Mutating a nanobody against the copper chaperone CopZ

The target is the bacterial copper chaperone CopZ: METIKFKVTGMSCEHCVKRVEESVLTINGVEKVKVHLKKGIAKVKYNQQLATPAKINDAVIAAGYEASIVE

The starting nanobody, numbered sequentially like the target, is: QVQLVESGGGLVQAGDSLTLSCAASGRGFSDYAMGWFRQHPGKEREFVASIGSVGGFTYYADSVKGRFTISRDDVKNMVYLQMNSLKPEDTAVYYCAARETKYNPYRPENYKYWGQGTQVTVSS

Predicted complex (target, then binder):
Amino acid sequence: METIKFKVTGMSCEHCVKRVEESVLTINGVEKVKVHLKKGIAKVKYNQQLATPAKINDAVIAAGYEASIVE
Amino acid sequence: QVQLVESGGGLVQAGDSLTLSCAASGRGFSDYAMGWFRQHPGKEREFVASIGSVGGFTYYADSVKGRFTISRDDVKNMVYLQMNSLKPEDTAVYYCAARETKYNPYRPENYKYWGQGTQVTVSS
């Protein structure tokens, strides 16, 4: 299991947080998503054998937001 | 404080379709992601399907993909599981459950509230 951070822009409310959480959890291997609305940061715990940061980033984009890896 | 009651189970033939319903009462149903689990005799509960609270995201076990469809109606506080092309292997007690959106949908320990279950029996 690894944890990675994404900078997420365009989130303005708790419904946005839930959309990001739910979209990222469609990626096989994701265990938990914690979104910090004020900081615009999503922390994702995932199995690196099943999921990649690129696929997770794509899920944030599919939810309607922009994202980049922070480290 | 969500209460869940499943219905719609029964005895059907292989190849038949069946719709399960889950009625939710209490406050906050629209804030929870929902799921269906099933328990075969002598086995642990296994994941079947989940639906998110926002955006309509769905999650399915590989064994039911293409045959089962989860849906929800937040006006009626209902969750549905449409089961098509049923097989004897689908025989189980089916449970409706609620989880927070931040947790993985696949593990039963991530679900806070559970129904009592409804029996589905598929004869060959």

The structures and changes in binding described here are all predicted, not measured.

The first candidate is V54H/T101Y, in the nanobody's CDR2 and CDR3 loops respectively. The starting design has no reliable placement on CopZ, so neither old residue has known contacts. Swapped into that design, the pair is predicted to impair binding. The placement remains uncertain, leaving no contacts to explain the drop, and the starting design stays the running best.

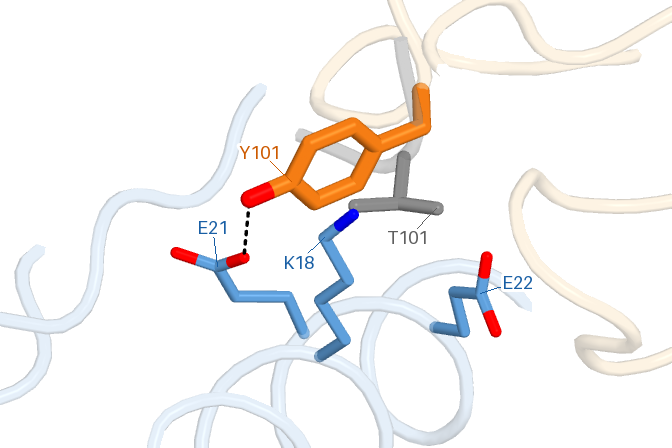
T101Y near target K18, E21 and E22, with the old side chain in gray, the new one in orange and target residues in blue. In every panel, a dashed line is a polar contact in that particular model; the discussion ignores those that don't recur across predictions.

Next comes Y59F/K102I, again one mutation in CDR2 and one in CDR3, at positions with no known contacts. Y59F/K102I improves predicted binding, and the nanobody now settles into a definite position. F59 rests against L25 and T26 on a target helix. I102 lies against K32 and V33 on a target strand, forming a backbone-to-backbone hydrogen bond with V33. Dropping a hydroxyl and a positive charge plausibly makes these surfaces easier to bury, though either mutation could be responsible. Both carry forward.

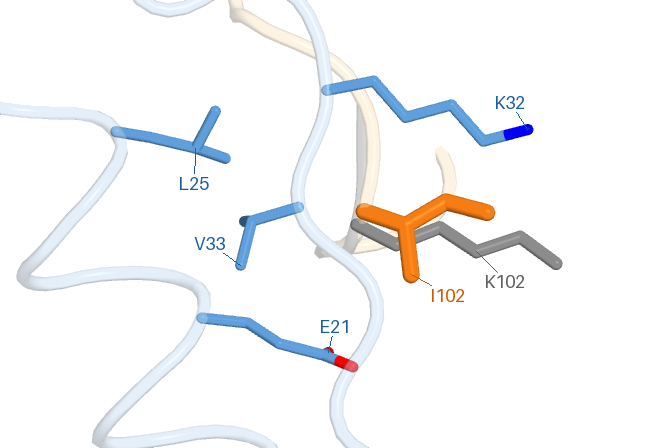
K102I with target E21, L25, K32 and V33.

In CDR3, T101 hydrogen-bonds to target E21 and touches E22, while Y103 leans on target K32. What is modeled in this case is T101F/Y103Q, and it appears to impair binding severely. The nanobody no longer finds a dependable position. Phenylalanine may be too bulky for the space by the target helix, and glutamine lacks the ring that lay against the lysine. Neither is kept.

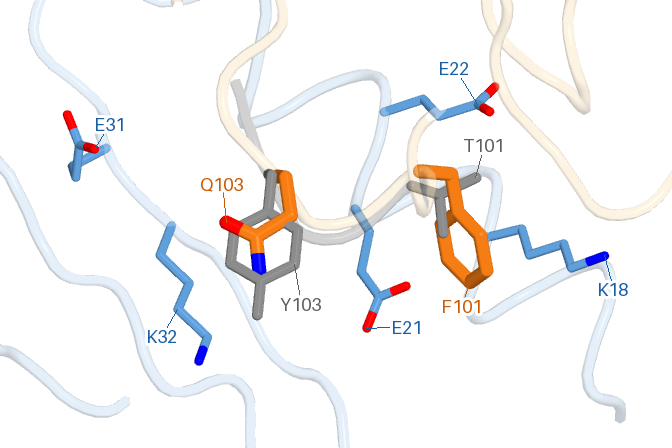
T101F/Y103Q with target K18, E21, E22, E31 and K32.

G56E/N104S changes a CDR2 glycine with no lasting target contact and a CDR3 asparagine that hydrogen-bonds to target E31 and the backbone of V30. Swapped into the running best, the change boosts predicted binding. E56 forms a salt bridge with target R19. S104 keeps the packing and the backbone-to-backbone bond with E31 but gives up the asparagine's other hydrogen bonds, and nanobody V54 loses touch with target K18. The new charge pair probably outweighs those losses, and both mutations stay.

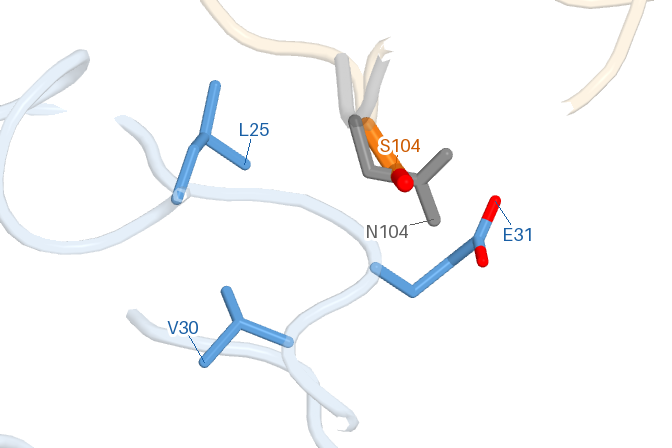
N104S with target L25, V30 and E31.

The candidate V54I/T101S lengthens a CDR2 side chain that touches target H15 and shortens the CDR3 threonine beside target E21 and E22. V54I/T101S is predicted to improve binding greatly. I54 spreads across H15, K18 and R19 of the target, while S101 still touches E22 but loses the hydrogen bond to E21. Lysine and arginine have long hydrocarbon stems, which a larger aliphatic residue may cover well, although the serine could also contribute. This becomes the running best.

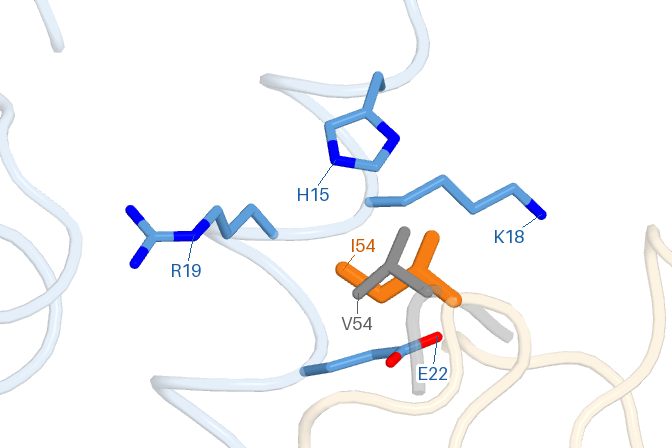
V54I with target H15, K18, R19 and E22.

In CDR2, E56 pairs with target R19, and its neighbor F57 covers target E22, S23 and T26. The modeled change is E56M/F57L, and it appears to weaken binding sharply. The binding position becomes uncertain. Methionine cannot form the salt bridge and leucine offers less surface than a flat ring, so two adjacent holds on the helix are probably compromised together. The running best stands.

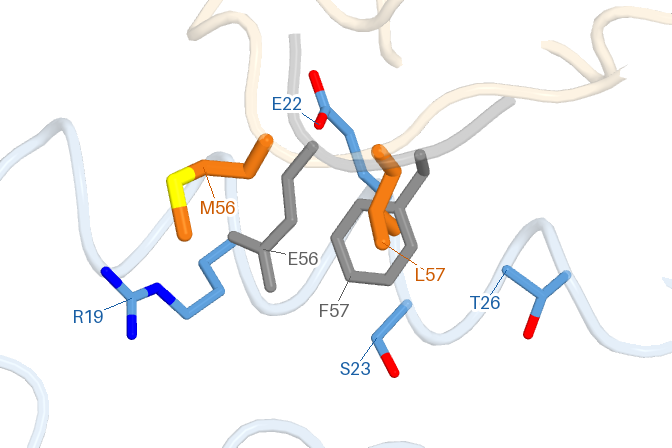
E56M/F57L with target R19, E22, S23 and T26.

R107K/N110L alters two CDR3 residues near target E31: R107 forms a salt bridge with it, and N110 only grazes it. In the running best, this swap impairs predicted binding. K107 preserves the bridge, but L110 finds no regular partner, and nanobody S101 slips off target E22. Charge alone may not be enough here, since arginine offers more hydrogen-bonding options than lysine and leucine offers a carboxylate none. The pair is dropped.

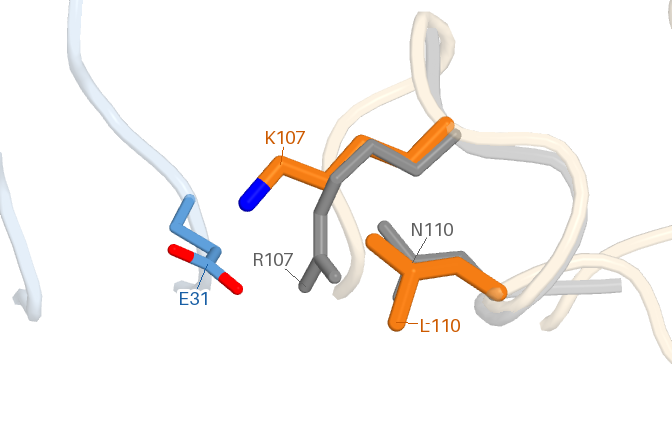
R107K/N110L with target E31.

G52Y/F57L, both in CDR2, replaces a glycine that brushes target E22 and the ring lying over target E22, S23 and T26. G52Y/F57L weakens predicted binding by a wide margin, and no trustworthy arrangement of the complex emerges. A tyrosine may not fit where glycine sat so near the helix, but losing the F57 ring could also account for the result. Both are discarded.

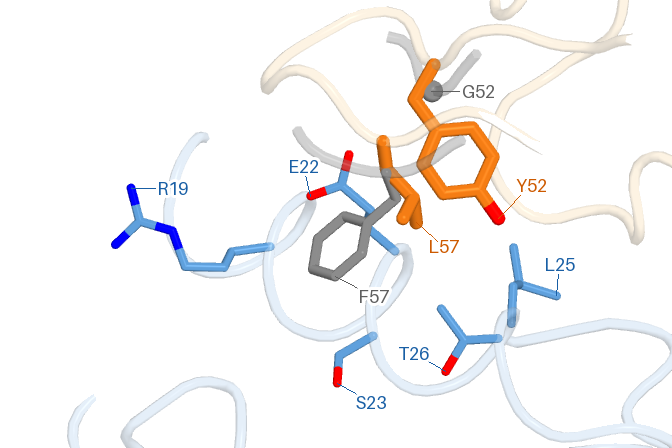
G52Y/F57L with target R19, E22, S23, L25 and T26.

S53, in CDR2, hydrogen-bonds to target E22 through both its backbone and its side chain, while R99, in CDR3, just reaches target L25. The candidate here is S53Y/R99L, and it appears in the model to impair binding heavily. Again the nanobody cannot be placed with confidence. Tyrosine's hydroxyl sits much farther from the backbone than serine's, so it is unlikely to reproduce that close grip on E22. The part played by R99L is unclear, and neither mutation stays.

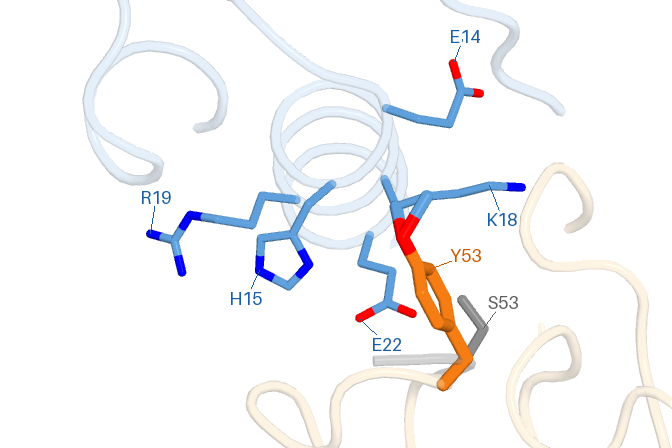
S53Y with target E14, H15, K18, R19 and E22.

S53N/Y103W revisits the serine bonded to target E22 and the tyrosine resting on target K32. Placed in the running best, the change substantially impairs predicted binding. N53 touches target K18 and keeps the backbone bond to E22 but not the side-chain bond, while W103 still lies on K32. Nanobody I54 loses K18, and S101 trades its contact with E22 for a hydrogen bond to target E21. Even modest growth at position 53 may disturb its neighbors, though the tryptophan could share the blame. The running best is unchanged.

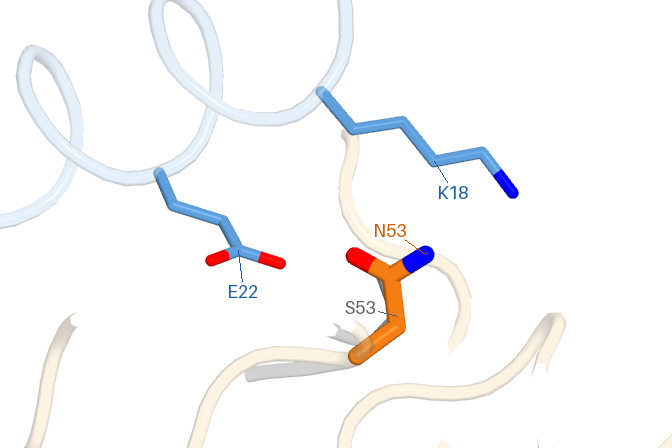
S53N with target K18 and E22.

Within CDR3, R99Y/Y103R replaces the arginine at the edge of target L25 and the tyrosine on target K32. R99Y/Y103R is expected to weaken binding considerably. Y99 makes no persistent contact. R103 still lies against K32, but now puts one positive charge beside another, and that repulsion is a likely part of the cost. This candidate is set aside.

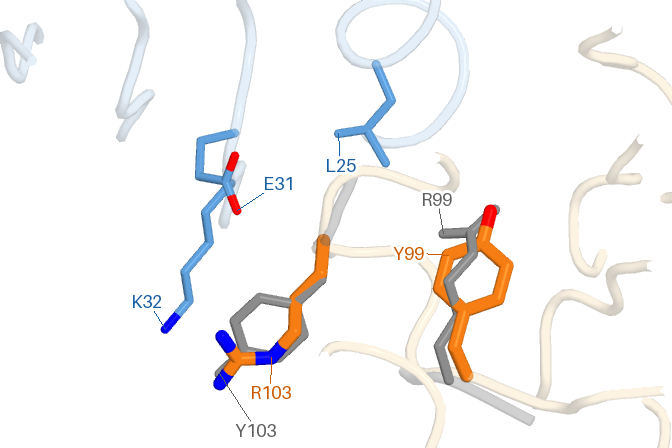
R99Y/Y103R with target L25, E31 and K32.

Nanobody I54 spans target H15, K18 and R19, and Y103 covers target K32. What is modeled is I54E/Y103V, which appears to impair binding strongly. E54 hydrogen-bonds to H15 and touches K18, but loses R19 and forms no salt bridge despite the basic surroundings. V103 still reaches K32, and nanobody I102 gains a contact with target E21. These contacts apparently cannot replace the broader nonpolar cover of isoleucine and tyrosine, and the pair is not retained.

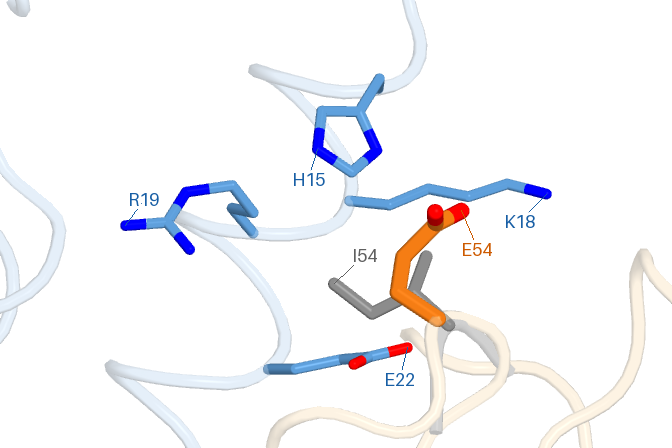
I54E with target H15, K18, R19 and E22.

I54V/E56G returns two CDR2 positions to their starting residues, replacing the isoleucine on target H15, K18 and R19 and the glutamate paired with R19. Swapped into the running best, the change produces a large drop in predicted binding. V54 touches the same target residues, but G56 has no stable contact. Nanobody S53 loses its side-chain bond to target E22, while R99 gains a salt bridge to E22 and S101 a hydrogen bond to target E21. The missing R19 bridge is a plausible cause, though the rearrangement may matter too. I54 and E56 remain.

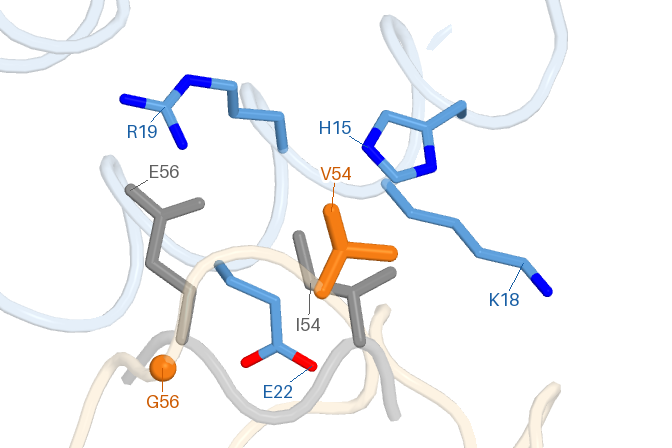
I54V/E56G with target H15, K18, R19 and E22.

E100D/N110Y changes a CDR3 glutamate with no consistent target contact and the asparagine that skims target E31. E100D/N110Y improves predicted binding. D100 also stays clear of the target, but Y110 hydrogen-bonds to E31, and nanobody R107 now nestles against that glutamate as well as pairing with its charge. Tyrosine's longer reach is the likelier explanation, although D100 might help indirectly by shaping the loop. Both join the running best.

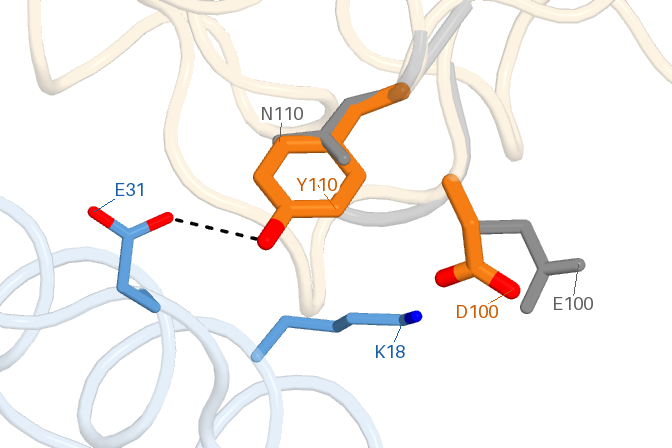
E100D/N110Y with target K18 and E31.

In CDR2, F57 now covers target R19, E22, S23 and T26, and in CDR3, Y110 is bonded to target E31. Modeling F57Y/Y110H suggests that it impairs binding. Y57 touches the same residues, but H110 makes only glancing contact with E31. Nanobody R107 no longer packs against E31, nor E56 against target R19. Histidine is probably too short to stand in for tyrosine, and the extra hydroxyl at 57 brings no evident benefit. Neither is adopted.

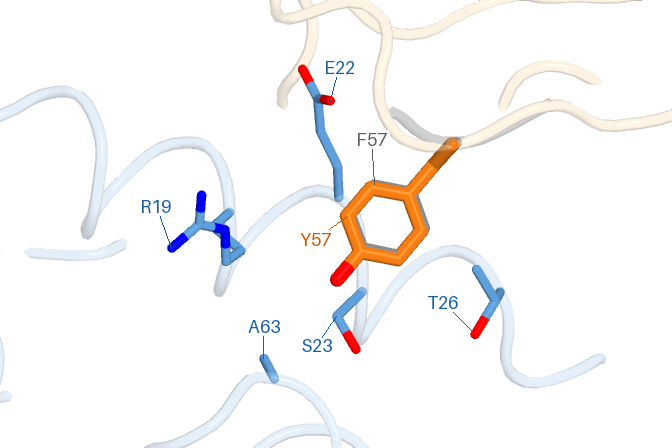
F57Y with target R19, E22, S23, T26 and A63.

F57L/Y103D removes two aromatic rings, one on the target helix from R19 to T26 and the other on target K32. Introduced into the running best, it severely impairs predicted binding and leaves the nanobody's position unresolved. Aspartate might seem a natural partner for lysine, but any attraction apparently fails to make up for the lost rings. The running best stays as it is.

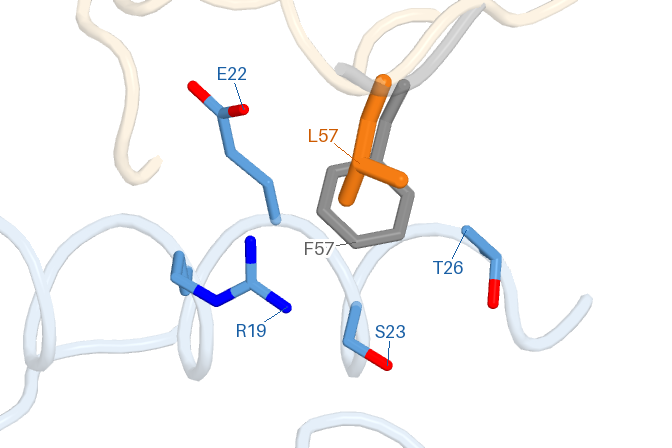
F57L with target R19, E22, S23 and T26.

The best design overall carries V54I/G56E/Y59F/E100D/T101S/K102I/N104S/N110Y. It has a confidently modeled interface and is predicted to bind far better than the starting nanobody.

Its sequence is: QVQLVESGGGLVQAGDSLTLSCAASGRGFSDYAMGWFRQHPGKEREFVASIGSIGEFTFYADSVKGRFTISRDDVKNMVYLQMNSLKPEDTAVYYCAARDSIYSPYRPEYYKYWGQGTQVTVSS

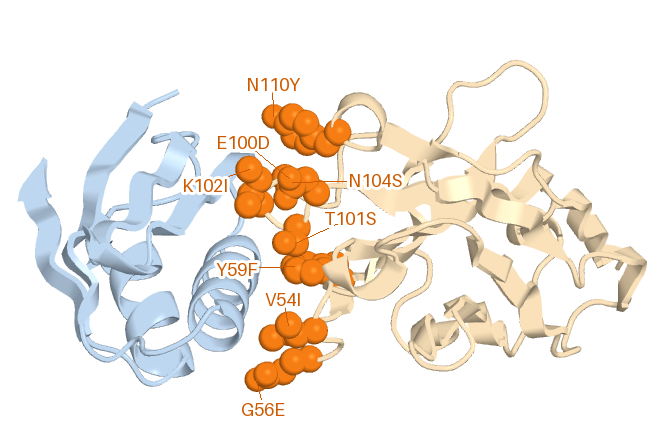
The whole final complex, with CopZ in pale blue, the nanobody in pale orange and side chains that differ from the start as orange spheres.

Along the CopZ helix, the predictions favor nonpolar cover with a few well-placed polar groups. The nanobody supplies an aliphatic I54 over target H15, K18 and R19, an acidic E56 for R19, and rings at F57 and F59 over the stretch from R19 to T26. Small hydroxyl residues suit the spots near target E22: S53 bonds to it, and S101 touches it while bonding to target K18 in the final model.

Along the target strand, the predictions favor backbone hydrogen bonds from a hydrophobic I102 to V33 and from a small S104 to E31. They also favor tyrosine at nanobody position 103 against target K32, and both a basic R107 and a long hydrogen-bond donor, Y110, at target E31.

The predictions argue against larger residues at nanobody positions 52 and 53, aromatics at 101, leucine at 57, removing the acid at 56, and replacing Y103, particularly with a positive charge beside target K32. Because the mutations came in pairs, these preferences are inferences, firmest at 57 and 103, where the loss in predicted binding recurs with different partner mutations.